Researcher: The target is a NERD domain-containing protein from Bacillaceae, possibly a single domain of it: MIAKKYSTTPYMEALQSLKKRLKKNHPKYLNIQEEILQKTAGDIGEEAVMRFLEQVKLPYRFYAFHNISLLSESLIQLDILIISPYYALILEVKNIKGELTFTTNPSQLVRRLENGKINVFDCPSLQLEEYEYQLNLVFQKNNIPLPVFGAIVFAYSTSHIQASPSKTTILTRKQIKPYLREMNIERPFLSNNELDLIKNYILNAHKEFQPFPLIKYFSINPDSIIHGVECSNCNLIGMKKVQHNWFCPKCKNYQRNAHEKALKDYFLIYKNTMSNKECQHFLKLDNKHQATRILKNTMLIKTGQSRNTKYSIRSPK

The starting design is a 66-residue minibinder: DIAEFFESNLLRFIRRLLRLIRRLERQGSAGARRFAEQLKRQLRRYIKRYRRMRRWIERRRRRRRR

Computed backbone of the complex, before any changes:
Amino acid sequence: MIAKKYSTTPYMEALQSLKKRLKKNHPKYLNIQEEILQKTAGDIGEEAVMRFLEQVKLPYRFYAFHNISLLSESLIQLDILIISPYYALILEVKNIKGELTFTTNPSQLVRRLENGKINVFDCPSLQLEEYEYQLNLVFQKNNIPLPVFGAIVFAYSTSHIQASPSKTTILTRKQIKPYLREMNIERPFLSNNELDLIKNYILNAHKEFQPFPLIKYFSINPDSIIHGVECSNCNLIGMKKVQHNWFCPKCKNYQRNAHEKALKDYFLIYKNTMSNKECQHFLKLDNKHQATRILKNTMLIKTGQSRNTKYSIRSPK
Amino acid sequence: DIAEFFESNLLRFIRRLLRLIRRLERQGSAGARRFAEQLKRQLRRYIKRYRRMRRWIERRRRRRRR
């Protein structure tokens, strides 16, 4: 069963929003673009594995989680976690095209491309061992008597493994089901009721990576951010407020609630509160009455009075 | 008492891991050896935790009897 479905992370959504609001010649533009590309490749692999797991049936109850972050000695982020009455399994998902070699002494992952170019990545086996160690500490502290295992999953056949590590399980996506079928190798450590409690514990303990506001995280001048409401059809950031609606002057479409995405962008990029003036300025509204009407019809929390009125979101969990 | 309950459960878990490791080593396949190695690393940490818990319980019992 899927306990936490694949979804894009708030950080990934925020990166995309920030990139759209930077000019292409901005000093940080290429760094943001590269981070989006790297995360996109990872997300594609993780989604493929999670979709495959949706179809898996086993002779025992299990729960799969996409993207679980837990506080141990430090914050760890697990691509995919599977729990059952018999085991916890960490799946480290890789979507790396090319001829791949796991080396020893030092431990590295080396990619050779067709053009002869060589890239060196940190060894995913070492990273997986660290995550196994840290998850085991979380289980010890919470008196969860469940052994922890790990495997590296190559999500696509475009990864050609030339040499494998001797102590780490390597799987293709199709090998996951036979592997899981064999993991009931002992009497269960947990009842199904205990498993359900641990599932809920993990969901409640999850701490999403949220490095907001992004202007501080990336050290971006606040004046560099493009203001306005984005058209979801053509991506122009320049919709005009009309009565009860928004109009895109480029593609001529109307979008009733187009400001909602822009307000979300503001809170991810600038800060966790907004005044009426800040709303008027960021949405490029003609007057403060338009901003007040918009803020009144949102799910934002209002505090203060008069000129000191602030609007905020509830802290996301 | 709660501390003695957790001590007993931890000892039971350690014994189960030891039996599982022995069974996997008898199987001898590459997959079984990888499982056994992962379990051995975990087992060392559980044994350390058990020893600390037992020392704490022994100290507490001595204080109460004095």
């Amino acid at each position: 069963m899927i306990a936490k479905k694949y979804s894009t992370t708030p950080y990934m959504e925020a990166l995309q929003s920030l990139k759209k609001r930077l000019k292409k010649n901005h000093p940080k533009y290429l760094n943001i673009q590269e981070e989006i590309l790297q995360k996109t490749a990872g997300d594609i692999g993780e989604e493929a594995v999670m979709r495959f797991l949706e179809q898996v049936k086993l002779p025992y109850r299990f729960y799969a989680f996409h993207n679980i972050s837990l506080l141990s000695e430090s914050l760890i982020q697990l691509d995919i976690l599977i729990i059952s009455p018999y085991y916890a399994l960490i799946l480290e998902v890789k979507n790396i095209k090319g001829e791949l070699t796991f080396t020893t002494n030092p431990s590295q992952l080396v990619r050779r491309l067709e053009n002869g170019k060589i890239n060196v990545f940190d060894c995913p086996s070492l990273q997986l061992e660290e995550y196994e160690y840290q998850l085991n500490l979380v289980f010890q502290k919470n008196n969860i008597p469940l052994p922890v295992f790990g495997a590296i999953v190559f999500a696509y056949s475009t990864s050609h493994i030339q040499a494998s590590p001797s102590k780490t399980t390597i799987l293709t996506r199709k090998q996951i089901k036979p592997y899981l079928r064999e993991m009931n190798i002992e009497r269960p450590f947990l009842s199904n009721n205990e498993l359900d409690l641990i599932k809920n514990y993990i969901l409640n303990a999850h701490k999403e990576f949220q490095p907001f506001p992004l202007i501080k995280y990336f050290s971006i001048n606040p004046d560099s951010i493009i203001h306005g409401v984005e058209c979801s059809n053509c991506n122009l950031i320049g919709m005009k407020k009309v009565q009860h609606n928004w109009f895109c002057p480029k593609c001529k479409n109307y979008q009733r609630n187009a400001h909602e995405k822009a307000l979300k962008d503001y809170f991810l990029i600038y800060k966790n509160t907004m005044s009426n003036k800040e709303c008027q300025h960021f949405l490029k509204l003609d007057n403060k009455h338009q901003a007040t009407r918009i803020l009144k019809n949102t799910m934002l929390i209002k505090t203060g009075q008069s000129r000191n009125t602030k609007y905020s979101i509830r802290s996301p969990k | 008492d709660i501390a003695e309950f957790f001590e007993s459960n931890l000892l039971r878990f350690i014994r189960r891991l030891l039996r599982l490791i022995r069974r996997l080593e008898r199987q001898g396949s590459a997959g079984a050896r990888r499982f056994a190695e992962q379990l051995k690393r975990q087992l060392r940490r559980y044994i350390k935790r058990y020893r600390r818990m037992r020392r704490w319980i022994e100290r507490r019992r001595r204080r109460r009897r004095r």

Where do they meet?

Modeller: The binder's first helix lies against target Pro145 to Pro147 and Ile185 to Phe189. Its second covers target Phe149 and reaches polar Asn136 and Gln140. All structures and binding changes here are computational predictions, unconfirmed by measurement.

Researcher: After p.Phe6Leu and p.Gln42Leu in the binder, does binding go down?

Modeller: Yes, predicted binding falls sharply. Phe6 rests on target Asn143, while Gln42 hydrogen-bonds to the backbone of target Val148, which a leucine side chain cannot do. The mutant has no reliable placement, and neither swap can be blamed alone.

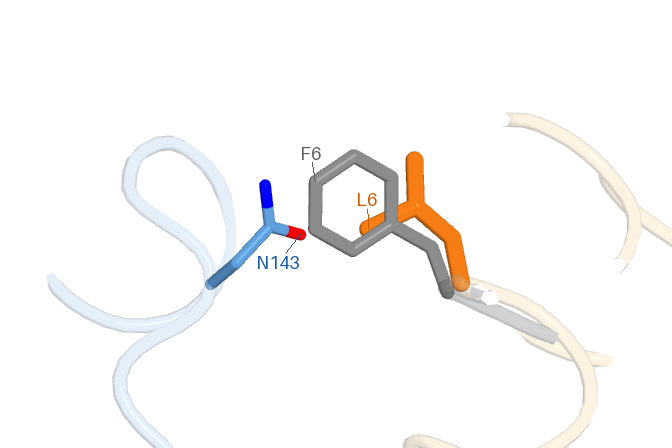
Binder p.Phe6Leu is overlaid on the earlier pose beside target Asn143, with the old side chain gray, the new orange and target residues blue. Each close-up shows one of several predicted models, with close polar atoms joined by dashes; only those that persist from model to model count as bonds in the text.

Researcher: How would p.Arg34Gln with p.Leu39Ile change the interaction?

Modeller: It would greatly weaken it, by prediction. Arg34 only grazes target Ser166 to Thr169, whereas Leu39 sits against target Pro147 and Phe149. Isoleucine branches nearer the backbone and may fit that patch poorly, but the swaps come together and the new contacts are uncertain.

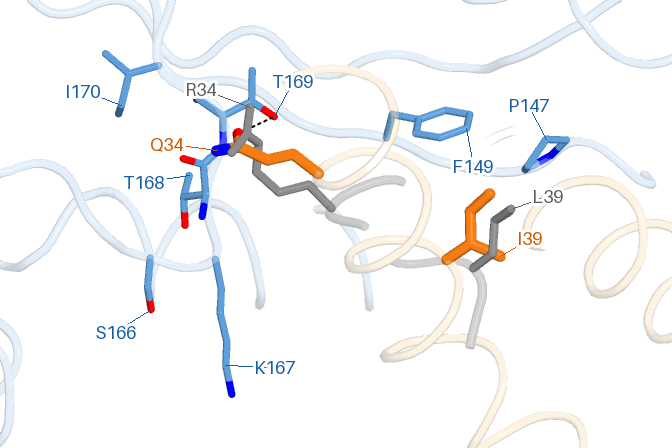
Binder p.Arg34Gln and p.Leu39Ile appear with target Pro147, Phe149 and Ser166 to Ile170.

Researcher: Say whether p.Arg16Met with p.Phe35Trp raises binding.

Modeller: It doesn't; modelled binding drops steeply. Arg16 hydrogen-bonds to the target backbone at Arg187 and Pro188, and Phe35 nestles against target Phe149, Tyr179 and Met183. Methionine lacks arginine's hydrogen-bond donors and tryptophan adds bulk, but no dependable pose shows which matters.

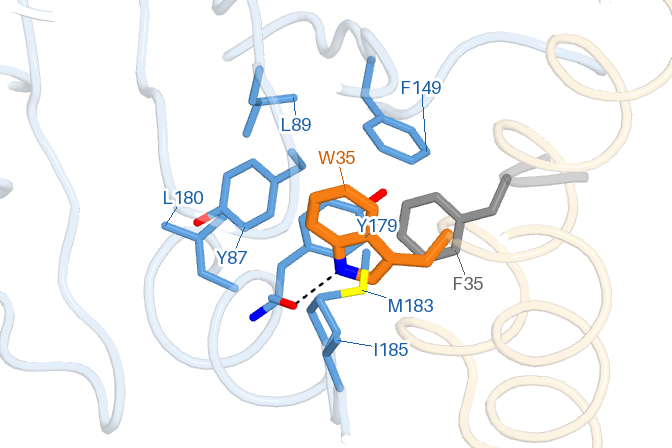
Binder p.Phe35Trp is shown among target residues including Phe149, Tyr179 and Met183.

Researcher: Does binding fall after p.Arg45Trp?

Modeller: No, it is predicted to stay about level. Arg45 touches target Tyr133 and hydrogen-bonds to Asn136. Tryptophan gives up that bond and spreads over target Glu129, Glu132 and Tyr133, perhaps an even trade. The starting sequence remains the best design so far.

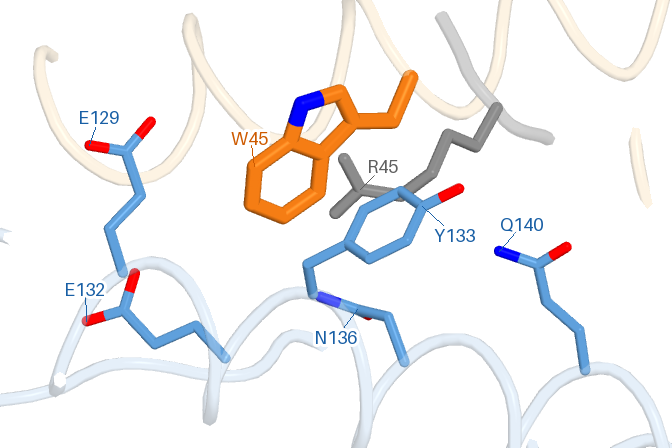
Binder p.Arg45Trp appears with target Glu129, Glu132, Tyr133 and Asn136.

Researcher: What would p.Leu20Asn with p.Leu39Val do to the interaction?

Modeller: The pair is expected to weaken it severely. Leu20 lies against target Ile185 and Glu186, and Leu39 against target Pro147 and Phe149. Making one polar and shortening the other may strip nonpolar contact from both helices, though the mutant cannot be placed with confidence.

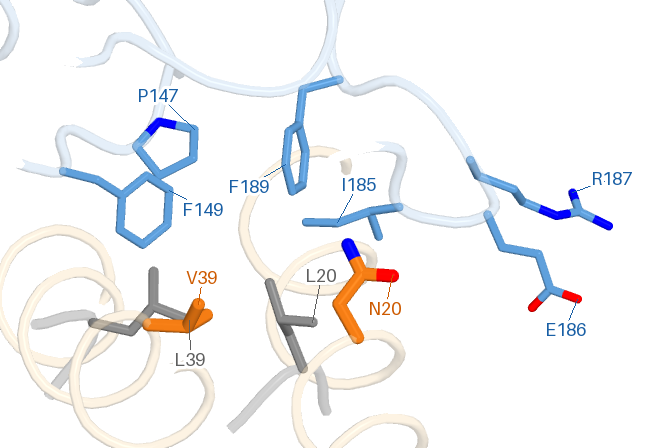
Binder p.Leu20Asn and p.Leu39Val are shown with target Pro147, Phe149, Ile185 and Glu186.

Researcher: Tell me whether p.Leu10Trp raises binding.

Modeller: It does, in the prediction. Leu10 has no consistent partner, but tryptophan reaches target Gln140 and hydrogen-bonds to Asn143. Its large ring carries an NH donor, which plausibly suits these amide side chains. This mutant becomes the best design so far.

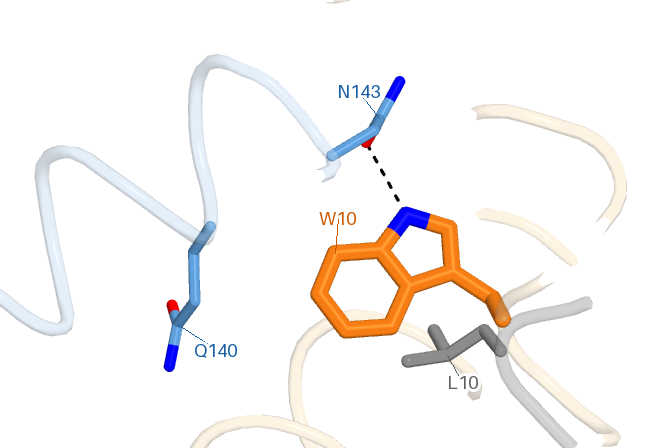
Binder p.Leu10Trp appears beside target Gln140 and Asn143.

Researcher: With Trp10 kept, does p.Phe6Ile lower binding?

Modeller: Yes, computed binding is far lower. Phe6 now lies among target Asn143, Ile144, Pro145, Leu190, Glu194 and Ile198. The smaller, branched isoleucine may cover this largely nonpolar patch less well in this design, but there is no trustworthy pose to check. Phe6 stays.

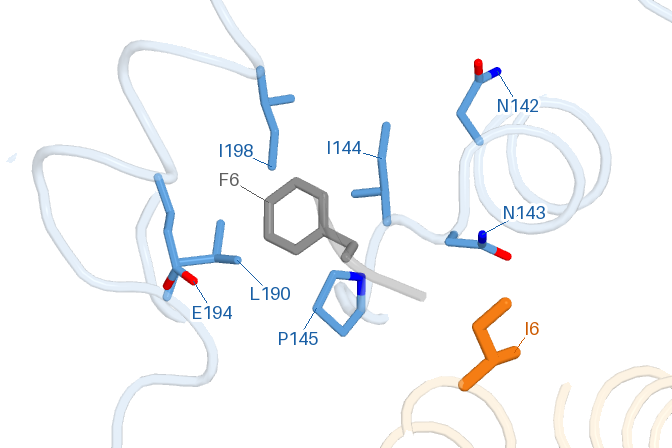
Binder p.Phe6Ile is overlaid on the earlier pose near target Asn143, Ile144, Pro145 and Ile198.

Researcher: How would p.Leu24Tyr with p.Gly31Tyr change the interaction?

Modeller: It would strengthen it, as modelled. Neither old residue has a steady contact in the best design so far. Tyr24 meets target Met183 and Asn184, hydrogen-bonding to the latter's backbone, while Tyr31 covers target Thr169, Leu171, Tyr179 and Glu182. Binder Gln27 and Ser29 also gain hydrogen bonds to target Glu182. Tyrosine's ring and hydroxyl seem suited to this mixed surface. The swaps share the credit, and both are carried forward with Trp10.

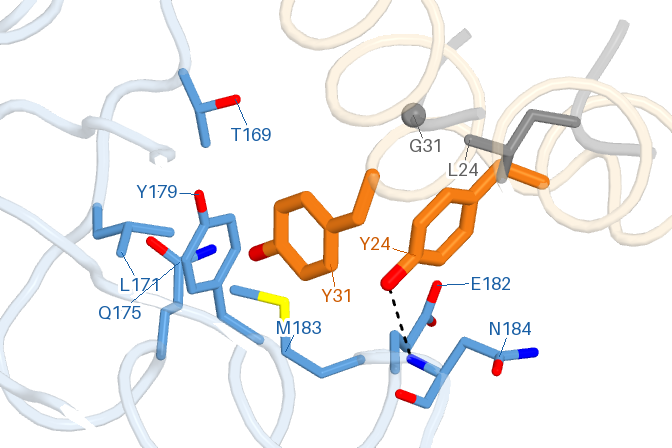
Binder p.Leu24Tyr and p.Gly31Tyr appear with target Thr169, Leu171, Tyr179 and Glu182 to Asn184.

Researcher: Say whether p.Leu39Trp with p.Gln42Trp raises binding.

Modeller: It doesn't; it lowers predicted binding greatly. Trp39 keeps leucine's contact with target Phe149 and adds Pro147. Trp42 touches target Asn136 and Val148 but loses glutamine's hydrogen bond to the Val148 backbone. Binder Tyr24 also leaves target Met183. The lost bond or the combined bulk could be responsible.

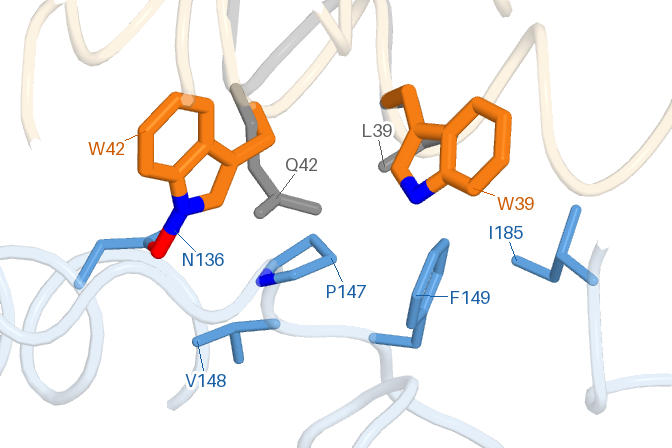
Binder p.Leu39Trp and p.Gln42Trp are shown with target Asn136 and Pro147 to Phe149.

Researcher: Does binding go down after p.Phe35Trp alone?

Modeller: No, it is expected to hold about level. Tryptophan retains phenylalanine's contacts with target Phe149, Tyr179, Glu182 and Met183 and adds a hydrogen bond to Tyr179, perhaps offset by contacts lost at binder Tyr24 and Gln27. This casts suspicion on p.Arg16Met in the earlier pair, although the surrounding design has changed. Phe35 is retained.

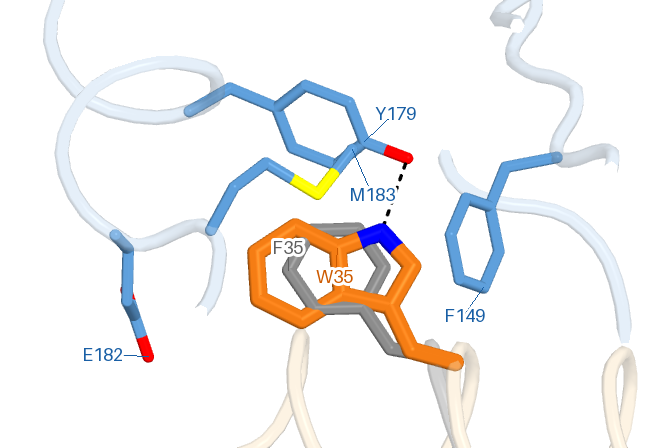
Binder p.Phe35Trp appears with target Phe149, Tyr179, Glu182 and Met183.

Researcher: How would p.Arg16Pro affect the interaction?

Modeller: It would weaken it, according to the prediction. Proline still touches target Phe189 but loses arginine's hydrogen bonds to the backbone of target Arg187 and Pro188. Those bonds may outweigh the cost of placing a positive charge near Arg187. Proline can also distort a helix, so the cause is ambiguous.

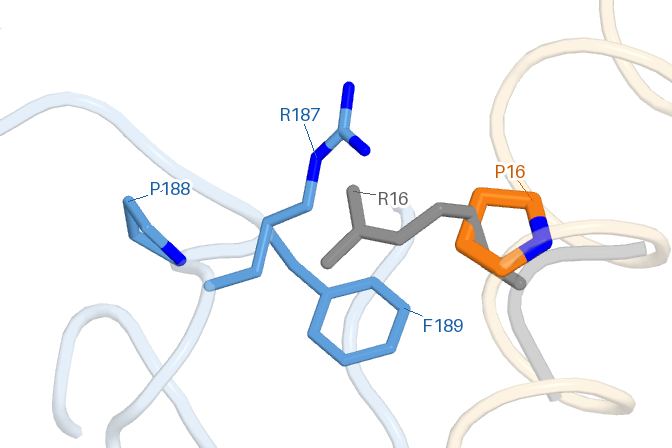
Binder p.Arg16Pro is shown beside target Arg187, Pro188 and Phe189.

Researcher: Does p.Phe6Ile with p.Arg45Gln raise binding?

Modeller: It doesn't; computed binding is roughly flat. Ile6 lets go of phenylalanine's patch, and binder Ile2 loses contacts too. Gln45 keeps arginine's contact with target Tyr133 and adds hydrogen bonds to its backbone and to target Asn136. Since p.Phe6Ile alone fares so badly earlier, Gln45 or the added tyrosines may compensate. Neither swap is kept.

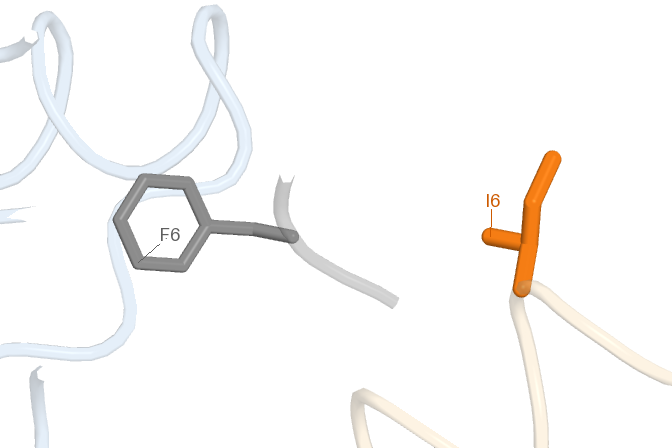
Binder p.Phe6Ile is shown with the old binder overlaid on the new pose and no target residue near enough to draw.

Researcher: After p.Arg34His and p.Arg45Gln, does binding drop?

Modeller: No, the prediction stays about level. Arg34 now hydrogen-bonds to the backbone of target Ser166 and touches Lys167. Histidine does likewise, also contacting target Thr168 and bonding to Thr169, while Gln45 adds a bond to the backbone of target Tyr133. Exposed polar groups give up water to form such bonds, which may explain the lack of gain.

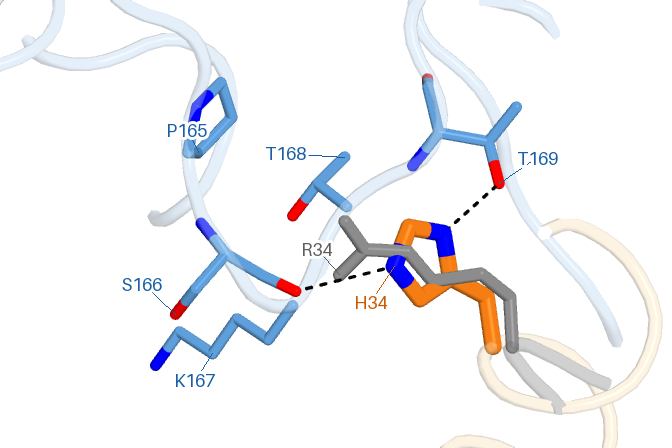
Binder p.Arg34His appears beside target Pro165 to Thr169.

Researcher: How would p.Arg34His with p.Glu37His change the interaction?

Modeller: It likely wouldn't, going by the prediction. His34 makes the same added loop contacts, and His37 reaches target Lys167 where glutamate has no lasting partner. Again, more contact with this loop brings no evident benefit.

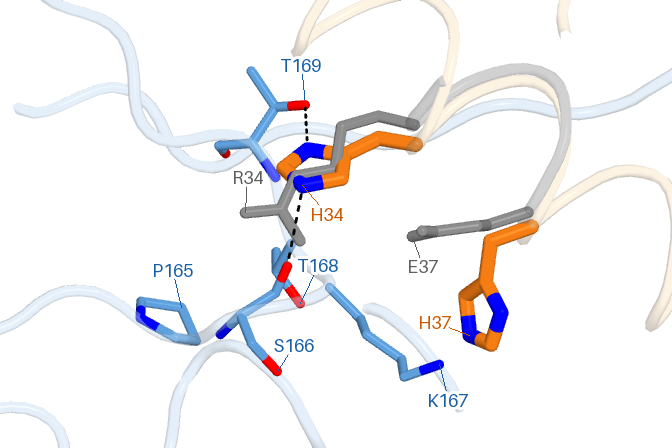
Binder p.Arg34His and p.Glu37His are shown with target Pro165 to Thr169.

Researcher: Say whether p.Leu20Asp with p.Arg34Lys raises binding.

Modeller: It doesn't; modelled binding is essentially flat. Asp20 trades leucine's packing against target Asn184 and Phe189 for a hydrogen bond to Asn184. Lys34 preserves arginine's charge and contacts. Binder position 20 thus tolerates a polar residue here, hinting that p.Leu39Val drives the earlier loss, though in a different background.

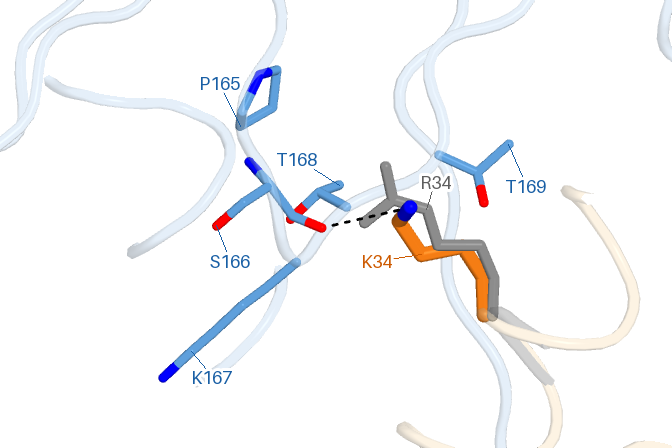
Binder p.Arg34Lys appears alongside target Pro165 to Thr169.

Researcher: Does binding go down with p.Phe6Val and p.Arg45Ser?

Modeller: No, it is predicted to remain much the same. Val6 merely brushes target Asn143, giving up phenylalanine's wider patch. Ser45 exchanges contact with target Tyr133 for hydrogen bonds to Asn136 and Gln140, and binder Leu17 and Leu39 pick up target Pro147. These gains may balance the loss.

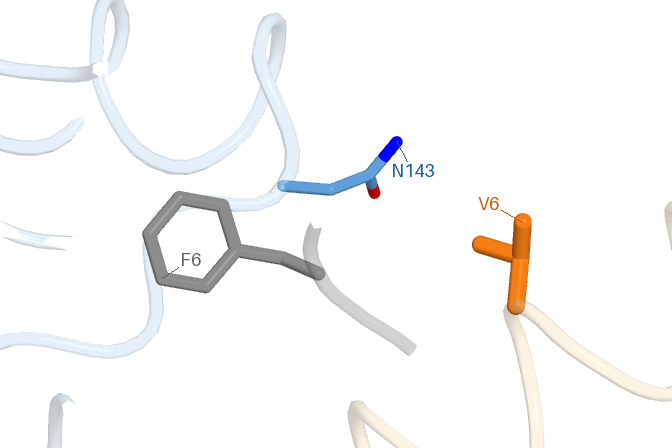
Binder p.Phe6Val is shown near target Asn143, with the old binder overlaid on the new pose.

Researcher: Which design is best overall?

Modeller: The one carrying p.Leu10Trp, p.Leu24Tyr and p.Gly31Tyr, predicted to bind far better than the start through a confidently modelled interface: DIAEFFESNWLRFIRRLLRLIRRYERQGSAYARRFAEQLKRQLRRYIKRYRRMRRWIERRRRRRRR

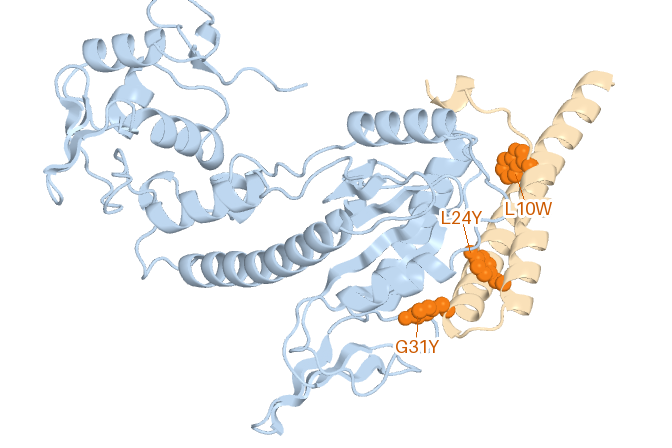
The final complex shows the target in pale blue and the binder in pale orange, with binder Trp10, Tyr24 and Tyr31 as orange spheres.

Researcher: What does this target want from a binder?

Modeller: The predictions favor aromatic side chains with polar groups at otherwise idle binder positions: Trp10 by target Gln140 and Asn143, and Tyr24 with Tyr31 around target Tyr179 to Asn184. They favor keeping a nonpolar core, with Phe13 on target Pro145 and Phe189, and Leu39 and an aromatic residue 35 on target Phe149. Binder Arg16 and Gln42 appear valuable for their hydrogen bonds to the target backbone.

Binder Phe6 is the safer choice, although smaller residues are tolerated in some combinations. Positions 34 and 45 accept varied side chains without predicted gain. The predictions argue against replacing Arg16 or disturbing Leu39 and Gln42, with the caution that the evidence for those last two comes entirely from paired swaps.